# An antibody Fv against a Methanolobus sulfur transfer protein

The Fv covered an exposed loop and the neighboring strands of a Methanolobus sulfur transfer protein involved in thiamine biosynthesis, a surface that mixed hydrophobic side chains with positive charges. Structures and outcomes here were computed with a model, so the effects are plausible but untested.

Target: MNVILPNGDIQELAMGPLTVVELLQHLGISLGEVLVSKNKCIIPEDSILENGDNVRIMQVIFGG

Starting Fv: VH: EVKLEESGAELVRPGASVTLSCAASGYTFTDYPIHWVKQPPVGGLEWIGTLDPKYGLAAYNQNFKGRATLTADKSSSTAYMELRSLTSEDSAVYYCTRGNYDKDTGRSGDGMEYWGQGTSVTVSS VL: DIQMTQSPSSLSASLGGKVTITCQSSQDISNELGWYQHKPGKGPRLLIHYASRLAPDIPSRFSGSGSGRDYSFSISNLEPEDTATYYCLQDLSVLWTFGAGTKLELK

The predicted pose of the binder on its target:
């Protein structure tokens, strides 16, 4: 899968199937600090990611 | 036929809030994200944010953080954008739009084929 | 975030001629780029998606090319109705960036 990190870097990972939570744990990213998209759709933490998916991890800015 | 019908023009005072609507028809509302775009009177198009109506999750442009809220009502197939703390810089036409991609895979490269007609917002003292 | 540099900001061209507009992204966007036409009083119109694919009902005199970070858009056989502002849009994910736009005027 192709993963765009919060800083904009792109990583190609041969991982899947796994959950969003499992991907974030692998990358060392806190679940509560990000939103994740799969193939341009924003998805919840229990969603399944597969090899070949396009994934973006977006920094969440709290404060309203 | 896919249609996005936006709410009517708004005239508001600085510091107020406005809520714009985008009523969707001709497709299954929860299958596609809704995107919001600003067209100021001077300057180019600017992305505001994206709402996934299936999960009620939204992502926002930093320029609008804390001032924009995207929501949806599944029962009426309507997306909403609330824009708060308005200034004259928020005077613009606001569009909602939907992509034409495979809903099951979200396949890349399908572009935004469907646009609302735009809602004019004028913020004046 | 991904920045899009669109050139030129404006141009004039003759009927029947050809123009080319470019967009450069700050990172590889893997052809996740569309080209849009915008006329006053109307919503944007999709012309090209996935860098080079013609949208439904768009004449073949519109074309797109490029890959990676460098993308081009061309209009051949220019017609009076092509007077508009043109935008590139990167949509690699849900975080979009428009180019600044190119205003095209026909003589």
């Amino acid at each position: 899968m192709n993963v765009i990190l919060p800083n904009g870097d792109i990583q190609e990972l041969a991982m899947g199937p796994l959950t969003v939570v499992e991907l974030l744990q692998h990358l060392g990213i806190s679940l509560g600090e990000v939103l994740v998209s799969k193939n341009k759709c924003i998805i919840p933490e229990d969603s399944i990611l597969e090899n070949g998916d396009n994934v973006r991890i977006m920094q969440v800015i709290f404060g309203g | 036929e896919v249609k996005l019908e936006e709410s009517g023009a708004e005239l508001v005072r600085p510091g107020a809030s406005v809520t714009l609507s985008c009523a969707a028809s001709g497709y299954t509302f929860t299958d596609y994200p809704i995107h919001w775009v600003k067209q100021p009177p001077v300057g180019g198009l600017e992305w505001i944010g994206t709402l996934d109506p299936k999960y009620g999750l939204a992502a926002y442009n930093q320029n609008f953080k804390g001032r924009a809220t995207l929501t949806a009502d599944k029962s009426s197939s309507t997306a909403y954008m609330e824009l708060r703390s308005l200034t004259s810089e928020d005077s613009a036409v606001y569009y909602c739009t939907r992509g034409n991609y495979d809903k099951d895979t979200g396949r890349s490269g399908d572009g935004m084929e469907y646009w609302g007609q735009g809602t004019s917002v004028t913020v004046s003292s | 975030d991904i920045q899009m540099t669109q050139s030129p900001s404006s141009l004039s061209a003759s009927l029947g001629g050809k123009v080319t507009i470019t967009c450069q992204s700050s990172q590889d966007i893997s052809n996740e780029l569309g080209w849009y036409q915008h006329k006053p009083g109307k919503g944007p119109r999709l012309l090209i998606h996935y860098a080079s694919r013609l949208a439904p009902d768009i004449p073949s005199r519109f074309s797109g090319s490029g890959s990676g970070r460098d993308y081009s858009f061309s209009i051949s056989n220019l017609e009076p109705e092509d007077t508009a502002t043109y935008y590139c849009l990167q949509d690699l994910s849900v975080l979009w960036t428009f180019g600044a736009g190119t205003k095209l005027e026909l003589k």

Numbering runs sequentially along each chain. Binder residues carry VH or VL, and unprefixed residues belong to the target.

At the start, VH CDR-H2 lay along I42, I43 and P44, while VL CDR-L3 reached I4, S37, K40, I42, R56 and M58. VL E32 and VL D91 formed salt bridges with K40. Each step mutated the working design, the best so far, and was compared with it.

## CDR-H2 and the loop from K40 to P44

Step 1 made VH D52F, replacing an aspartate that grazed C41 and I42. The variant ranked worse. The model could not place it reliably, so its contacts were unknown. A rigid ring may have been too large for this spot beside the loop.

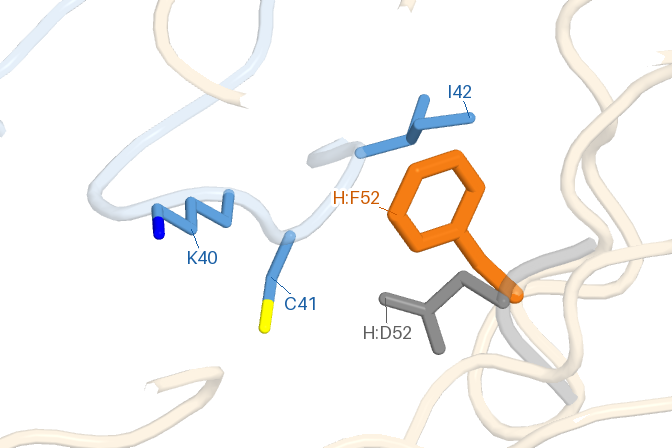
VH D52F overlaid on the working design's pose near K40, C41 and I42, with the old side chain gray, the new one orange and target residues blue. In every panel, a dashed line is a polar contact in that particular model; a bond that most other predictions lack is treated as absent in the text.

Step 2 combined VH Y55L + VH T105V + VH G109Y. The tyrosine had rested on P44, the threonine had no lasting contact, and the glycine brushed K40. This combination also ranked worse, and its pose was uncertain. Aromatic rings stack well against proline, so losing the tyrosine may have mattered, though the CDR-H3 mutations could also have been responsible.

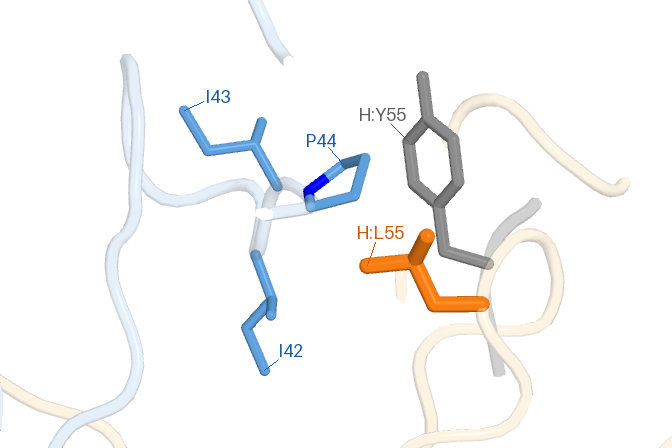
VH Y55L beside I42, I43 and P44.

In step 3, VH A59G removed a methyl group that lightly touched L35, I42 and M58. That was enough to rank worse, with no dependable pose. Glycine may have left a gap against this hydrophobic patch or loosened the binder's backbone.

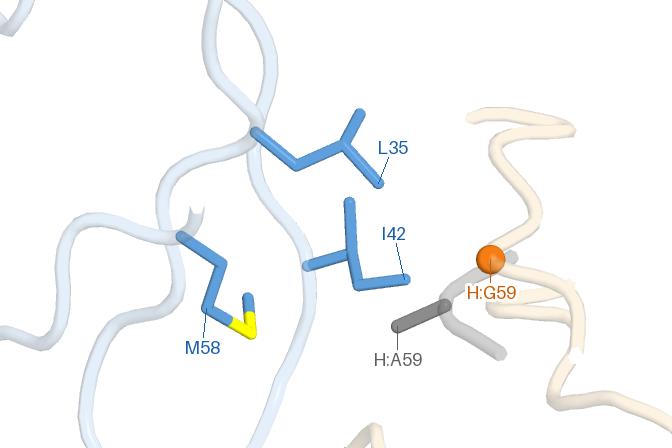
VH A59G with L35, I42 and M58.

## CDR-L3 and the strand carrying R56

Step 4 introduced VH M112E + VL L92Y + VL V94L. The methionine had no steady target contact, the leucine lay against I4, and the valine sat among S37, K40, I42 and M58. The result ranked far better and became the working design.

The pose shifted. VL Y92 lay against R56 and hydrogen-bonded to it through the backbone, VL L94 covered K40 and I42, and VH E112 stayed off the target. VH D52 settled against C41 and I42, and VH Y55 reached C41. The VL D91 salt bridge to K40 and the VL S93 hydrogen bond to R56 disappeared. Tyrosine suits the flat, charged end of arginine, and closer packing along the loop may have outweighed those losses, but no mutation could be credited alone.

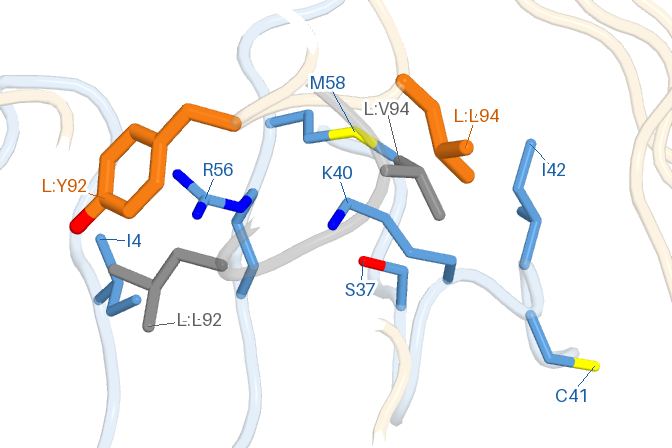
VL V94L and VL L92Y among I4, S37, K40, I42, R56 and M58.

Step 5 tried VH Y101S + VH T105I + VL L94A. The tyrosine had leaned on K40, the threonine skimmed N39, and the leucine covered K40 and I42. It ranked far worse, and no reliable complex emerged. Serine and alanine probably stripped cover from the hydrocarbon stem of K40.

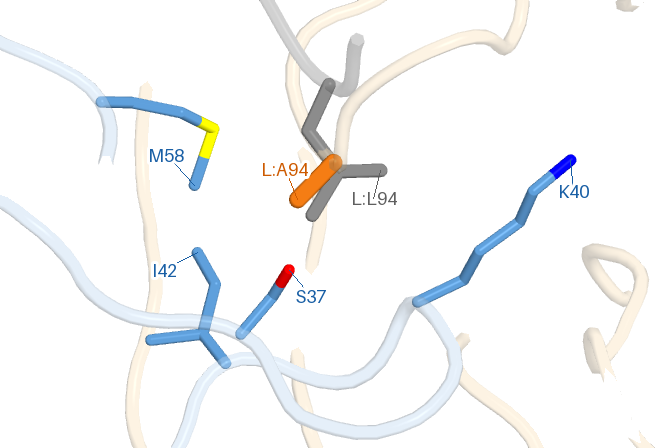
VL L94A near S37, K40, I42 and M58.

## Around C41 and I42

Step 6 made VH Y55I + VH T105L + VL D91E. VH Y55 had spanned C41, I43 and P44, VH T105 grazed N39, and VL D91 made a backbone hydrogen bond to K40. A far worse ranking followed, with the pose unresolved. Branched isoleucine may have been a poor substitute for the broad ring, though its effect was not isolated.

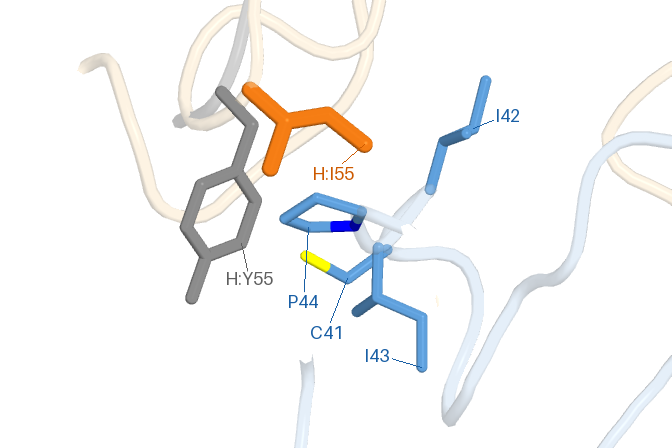
VH Y55I overlaid on the working design's pose beside C41, I42, I43 and P44.

Step 7 paired VH D52Y + VH L57N. The aspartate had touched C41 and I42 and hydrogen-bonded to the I42 backbone, while the leucine lay along I42, I43 and P44. The pair ranked far worse and could not be placed with confidence. Tyrosine may have crowded the loop, as suspected for phenylalanine, and asparagine offered a polar group to a hydrophobic surface.

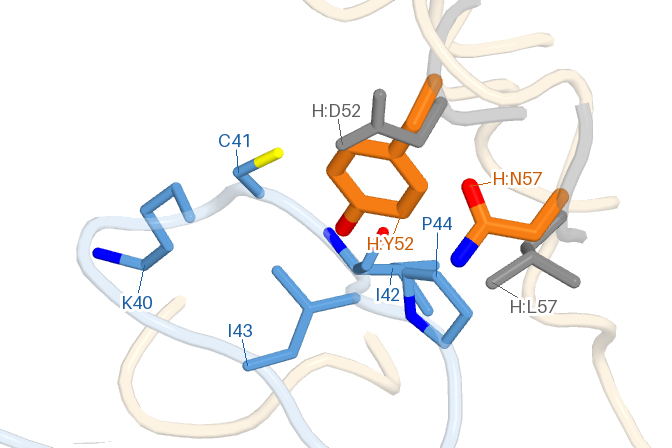
VH D52Y and VH L57N overlaid on the working design's pose along K40 to P44.

## The base of CDR-H3 and the edges of the site

Step 8 was VH G99F, at a glycine with no steady target contact. It ranked better and was carried forward. The phenylalanine made no steady contact either, although VH Q62 switched from I61 to F62. The contacts did not explain the gain; the ring may have braced CDR-H3 from within the Fv.

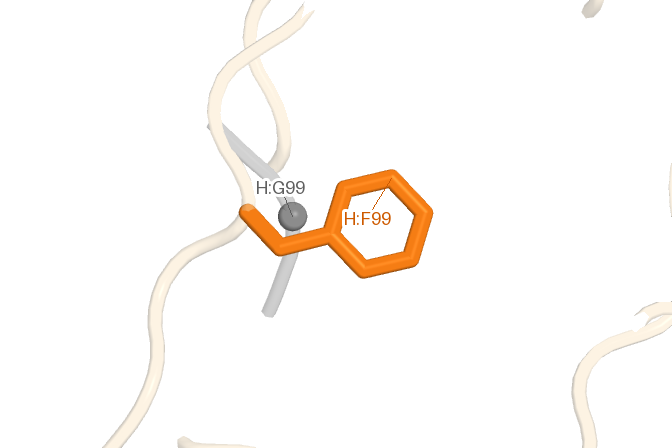
VH G99F, with no target residue close enough to be drawn.

Step 9 joined VH T105V + VL L95E, at residues that had brushed N39 and rested on M58, respectively. This variant ranked far worse. The valine grazed N39 and N54, and the glutamate still met M58. VH P33, VH A59 and VL Y92 picked up contacts, but VL L94 lost K40 and VH Q62 lost F62. Holding a charge against hydrophobic methionine was a likely cost.

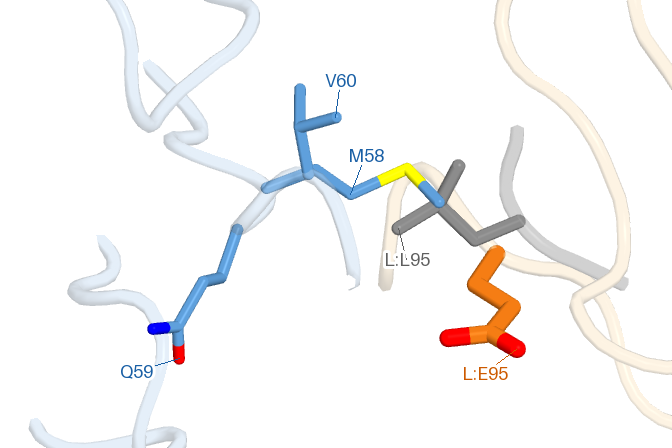
VL L95E beside M58, Q59 and V60.

Step 10 made VH Y55F + VL E32Y + VL D91N. The tyrosine had covered C41, I43 and P44, the glutamate formed a salt bridge with K40, and the aspartate bonded to K40 through the backbone. The design ranked far worse, without a trustworthy pose. Removing both negative charges near K40 was a plausible cause, though the lost tyrosine hydroxyl may also have counted.

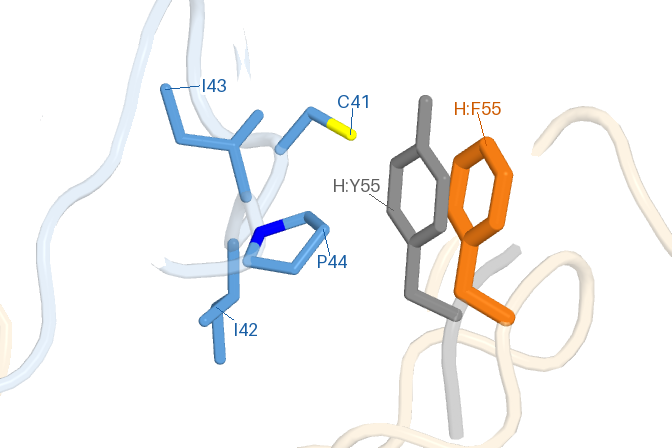
VH Y55F overlaid on the working design's pose near C41, I42, I43 and P44.

Step 11 tested VH A58Y + VL D91E. The alanine had just reached L35, and the aspartate held its backbone hydrogen bond to K40. The ranking was far worse. VH Y58 met G63 and G64, and both it and VH Y60 made backbone hydrogen bonds to the target's tail. However, VL E91 only grazed K40, and VH D52 lost C41. Contacts with a probably flexible tail seemed a poor trade for those at the loop.

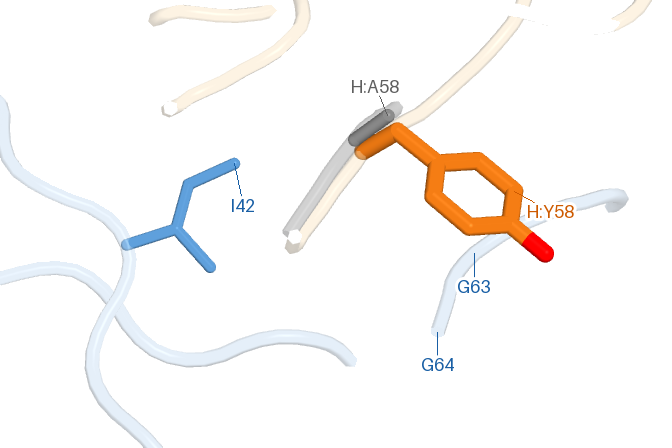
VH A58Y with I42, G63 and G64.

## N39, K40 and the M58 patch

Step 12 combined VH Y101E + VH D104Y + VL L95I. These residues had, in order, leaned on K40, made a backbone hydrogen bond to N39, and rested on M58. Together the mutations ranked far worse, leaving the pose in doubt. Glutamate could in principle pair with K40, but it may not have replaced the ring's packing.

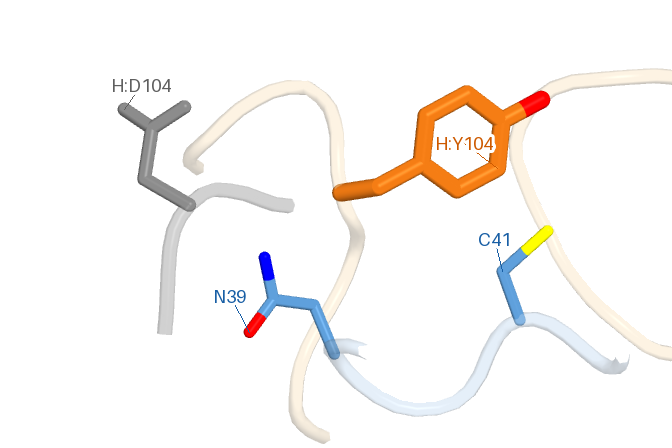
VH D104Y overlaid on the working design's pose near N39 and C41.

Step 13 introduced VH D52S + VL S93K + VL L95Y. The aspartate had touched C41 and I42 and bonded to the I42 backbone, the serine lay against R56, and the leucine against M58. This too ranked far worse. VH S52 kept the hydrogen bond but lost C41. VL K93 and VL Y95 made only glancing contacts around R56 and M58, although VL L94 gained M58. Lysine may have been repelled by R56, and tyrosine seemed to fit less snugly than leucine.

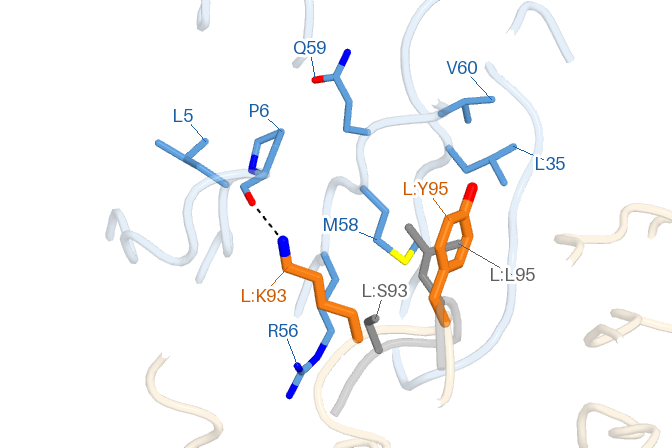
VL S93K and VL L95Y near P6, L35, R56, M58, Q59 and V60.

## The tip of CDR-H3 and the K40 site

Step 14 made VH K103F + VH G106P. The lysine had skimmed N39, and the glycine made a backbone hydrogen bond to K40. The variant ranked far worse, and the model found no convincing pose. Proline restricts the backbone and lacks an amide hydrogen, so it may have disrupted a turn that needed glycine.

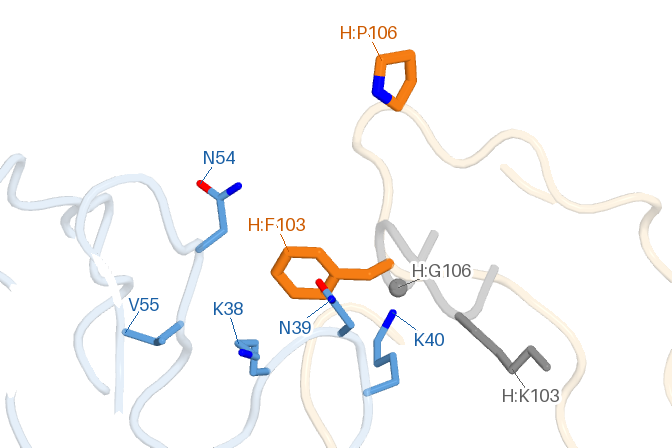
VH K103F and VH G106P overlaid on the working design's pose near K38, N39, K40 and N54.

Step 15 revisited the same residues, beside N39 and K40, with VH K103S + VH G106Y. Again the result ranked far worse. The serine still grazed N39, and the tyrosine lay against K38, N39 and N54. But the backbone hydrogen bonds from VH position 106 to K40 and from VH D104 to N39 were gone, which also suggested that the turn relied on glycine.

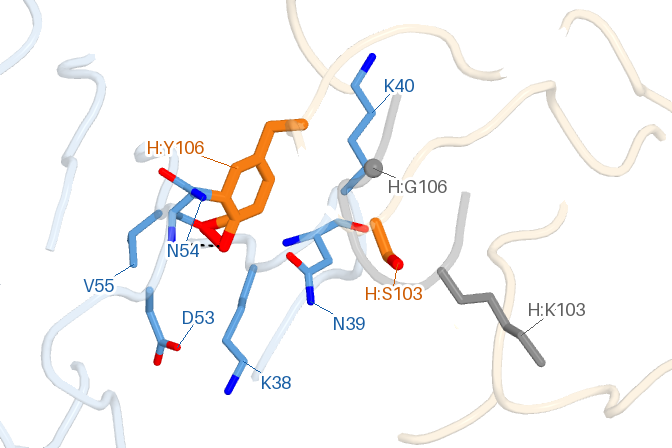
VH G106Y and VH K103S near K38, N39, K40, D53 and N54.

Step 16 paired VH R107K + VL D91I. The arginine had no steady target contact, and the aspartate made a backbone hydrogen bond to K40. The pair ranked better and was kept. VL I91 preserved that bond, VH K107 brushed K40, and VL Q27 gained a hydrogen bond to the P6 backbone. With its salt bridge gone since step 4, the aspartate's charge was apparently dispensable. The glutamate and asparagine tried there earlier came with other mutations, so a preference for isoleucine remained unproven.

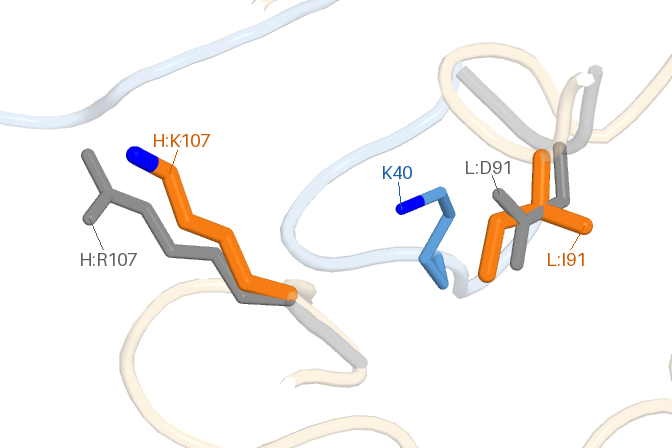
VL D91I and VH R107K beside K40.

## What the target wants from a binder

The best design carried VH G99F + VH R107K + VH M112E + VL D91I + VL L92Y + VL V94L. It ranked far better than the start, and its interface was predicted with confidence.

Final Fv: VH: EVKLEESGAELVRPGASVTLSCAASGYTFTDYPIHWVKQPPVGGLEWIGTLDPKYGLAAYNQNFKGRATLTADKSSSTAYMELRSLTSEDSAVYYCTRFNYDKDTGKSGDGEEYWGQGTSVTVSS VL: DIQMTQSPSSLSASLGGKVTITCQSSQDISNELGWYQHKPGKGPRLLIHYASRLAPDIPSRFSGSGSGRDYSFSISNLEPEDTATYYCLQIYSLLWTFGAGTKLELK

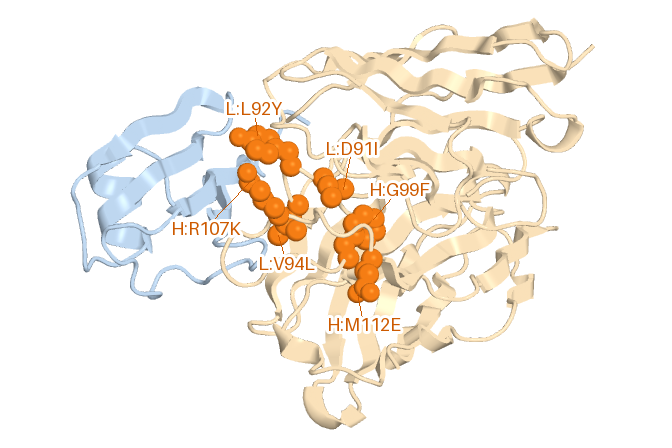
The whole final complex, with the target pale blue, the binder pale orange and side chains that differ from the start as orange spheres.

The predictions favored enclosing K40, with an acid at VL 32 for its charge, tyrosine at VH 101 and leucine at VL 94 for packing, and backbone hydrogen bonds from VL 91 and a glycine at VH 106. VH D104 held neighboring N39. Along C41 to P44, they favored a small hydrogen-bonding aspartate at VH 52, tyrosine at VH 55 and leucine at VH 57. On the strand, R56 suited tyrosine at VL 92 and serine at VL 93, while M58 suited leucine at VL 95. Phenylalanine at VH 99 helped without steady target contact.

The predictions disfavored rings at VH 52, glycine at VH 59, a positive charge beside R56, a charge against M58, and new peripheral contacts gained at the expense of the loop from N39 to P44. Variants with a hydrophobic replacement for VH T105 also all ranked worse. Most of these preferences were inferred from combined mutations; only VH D52F, VH A59G and VH G99F were tested alone.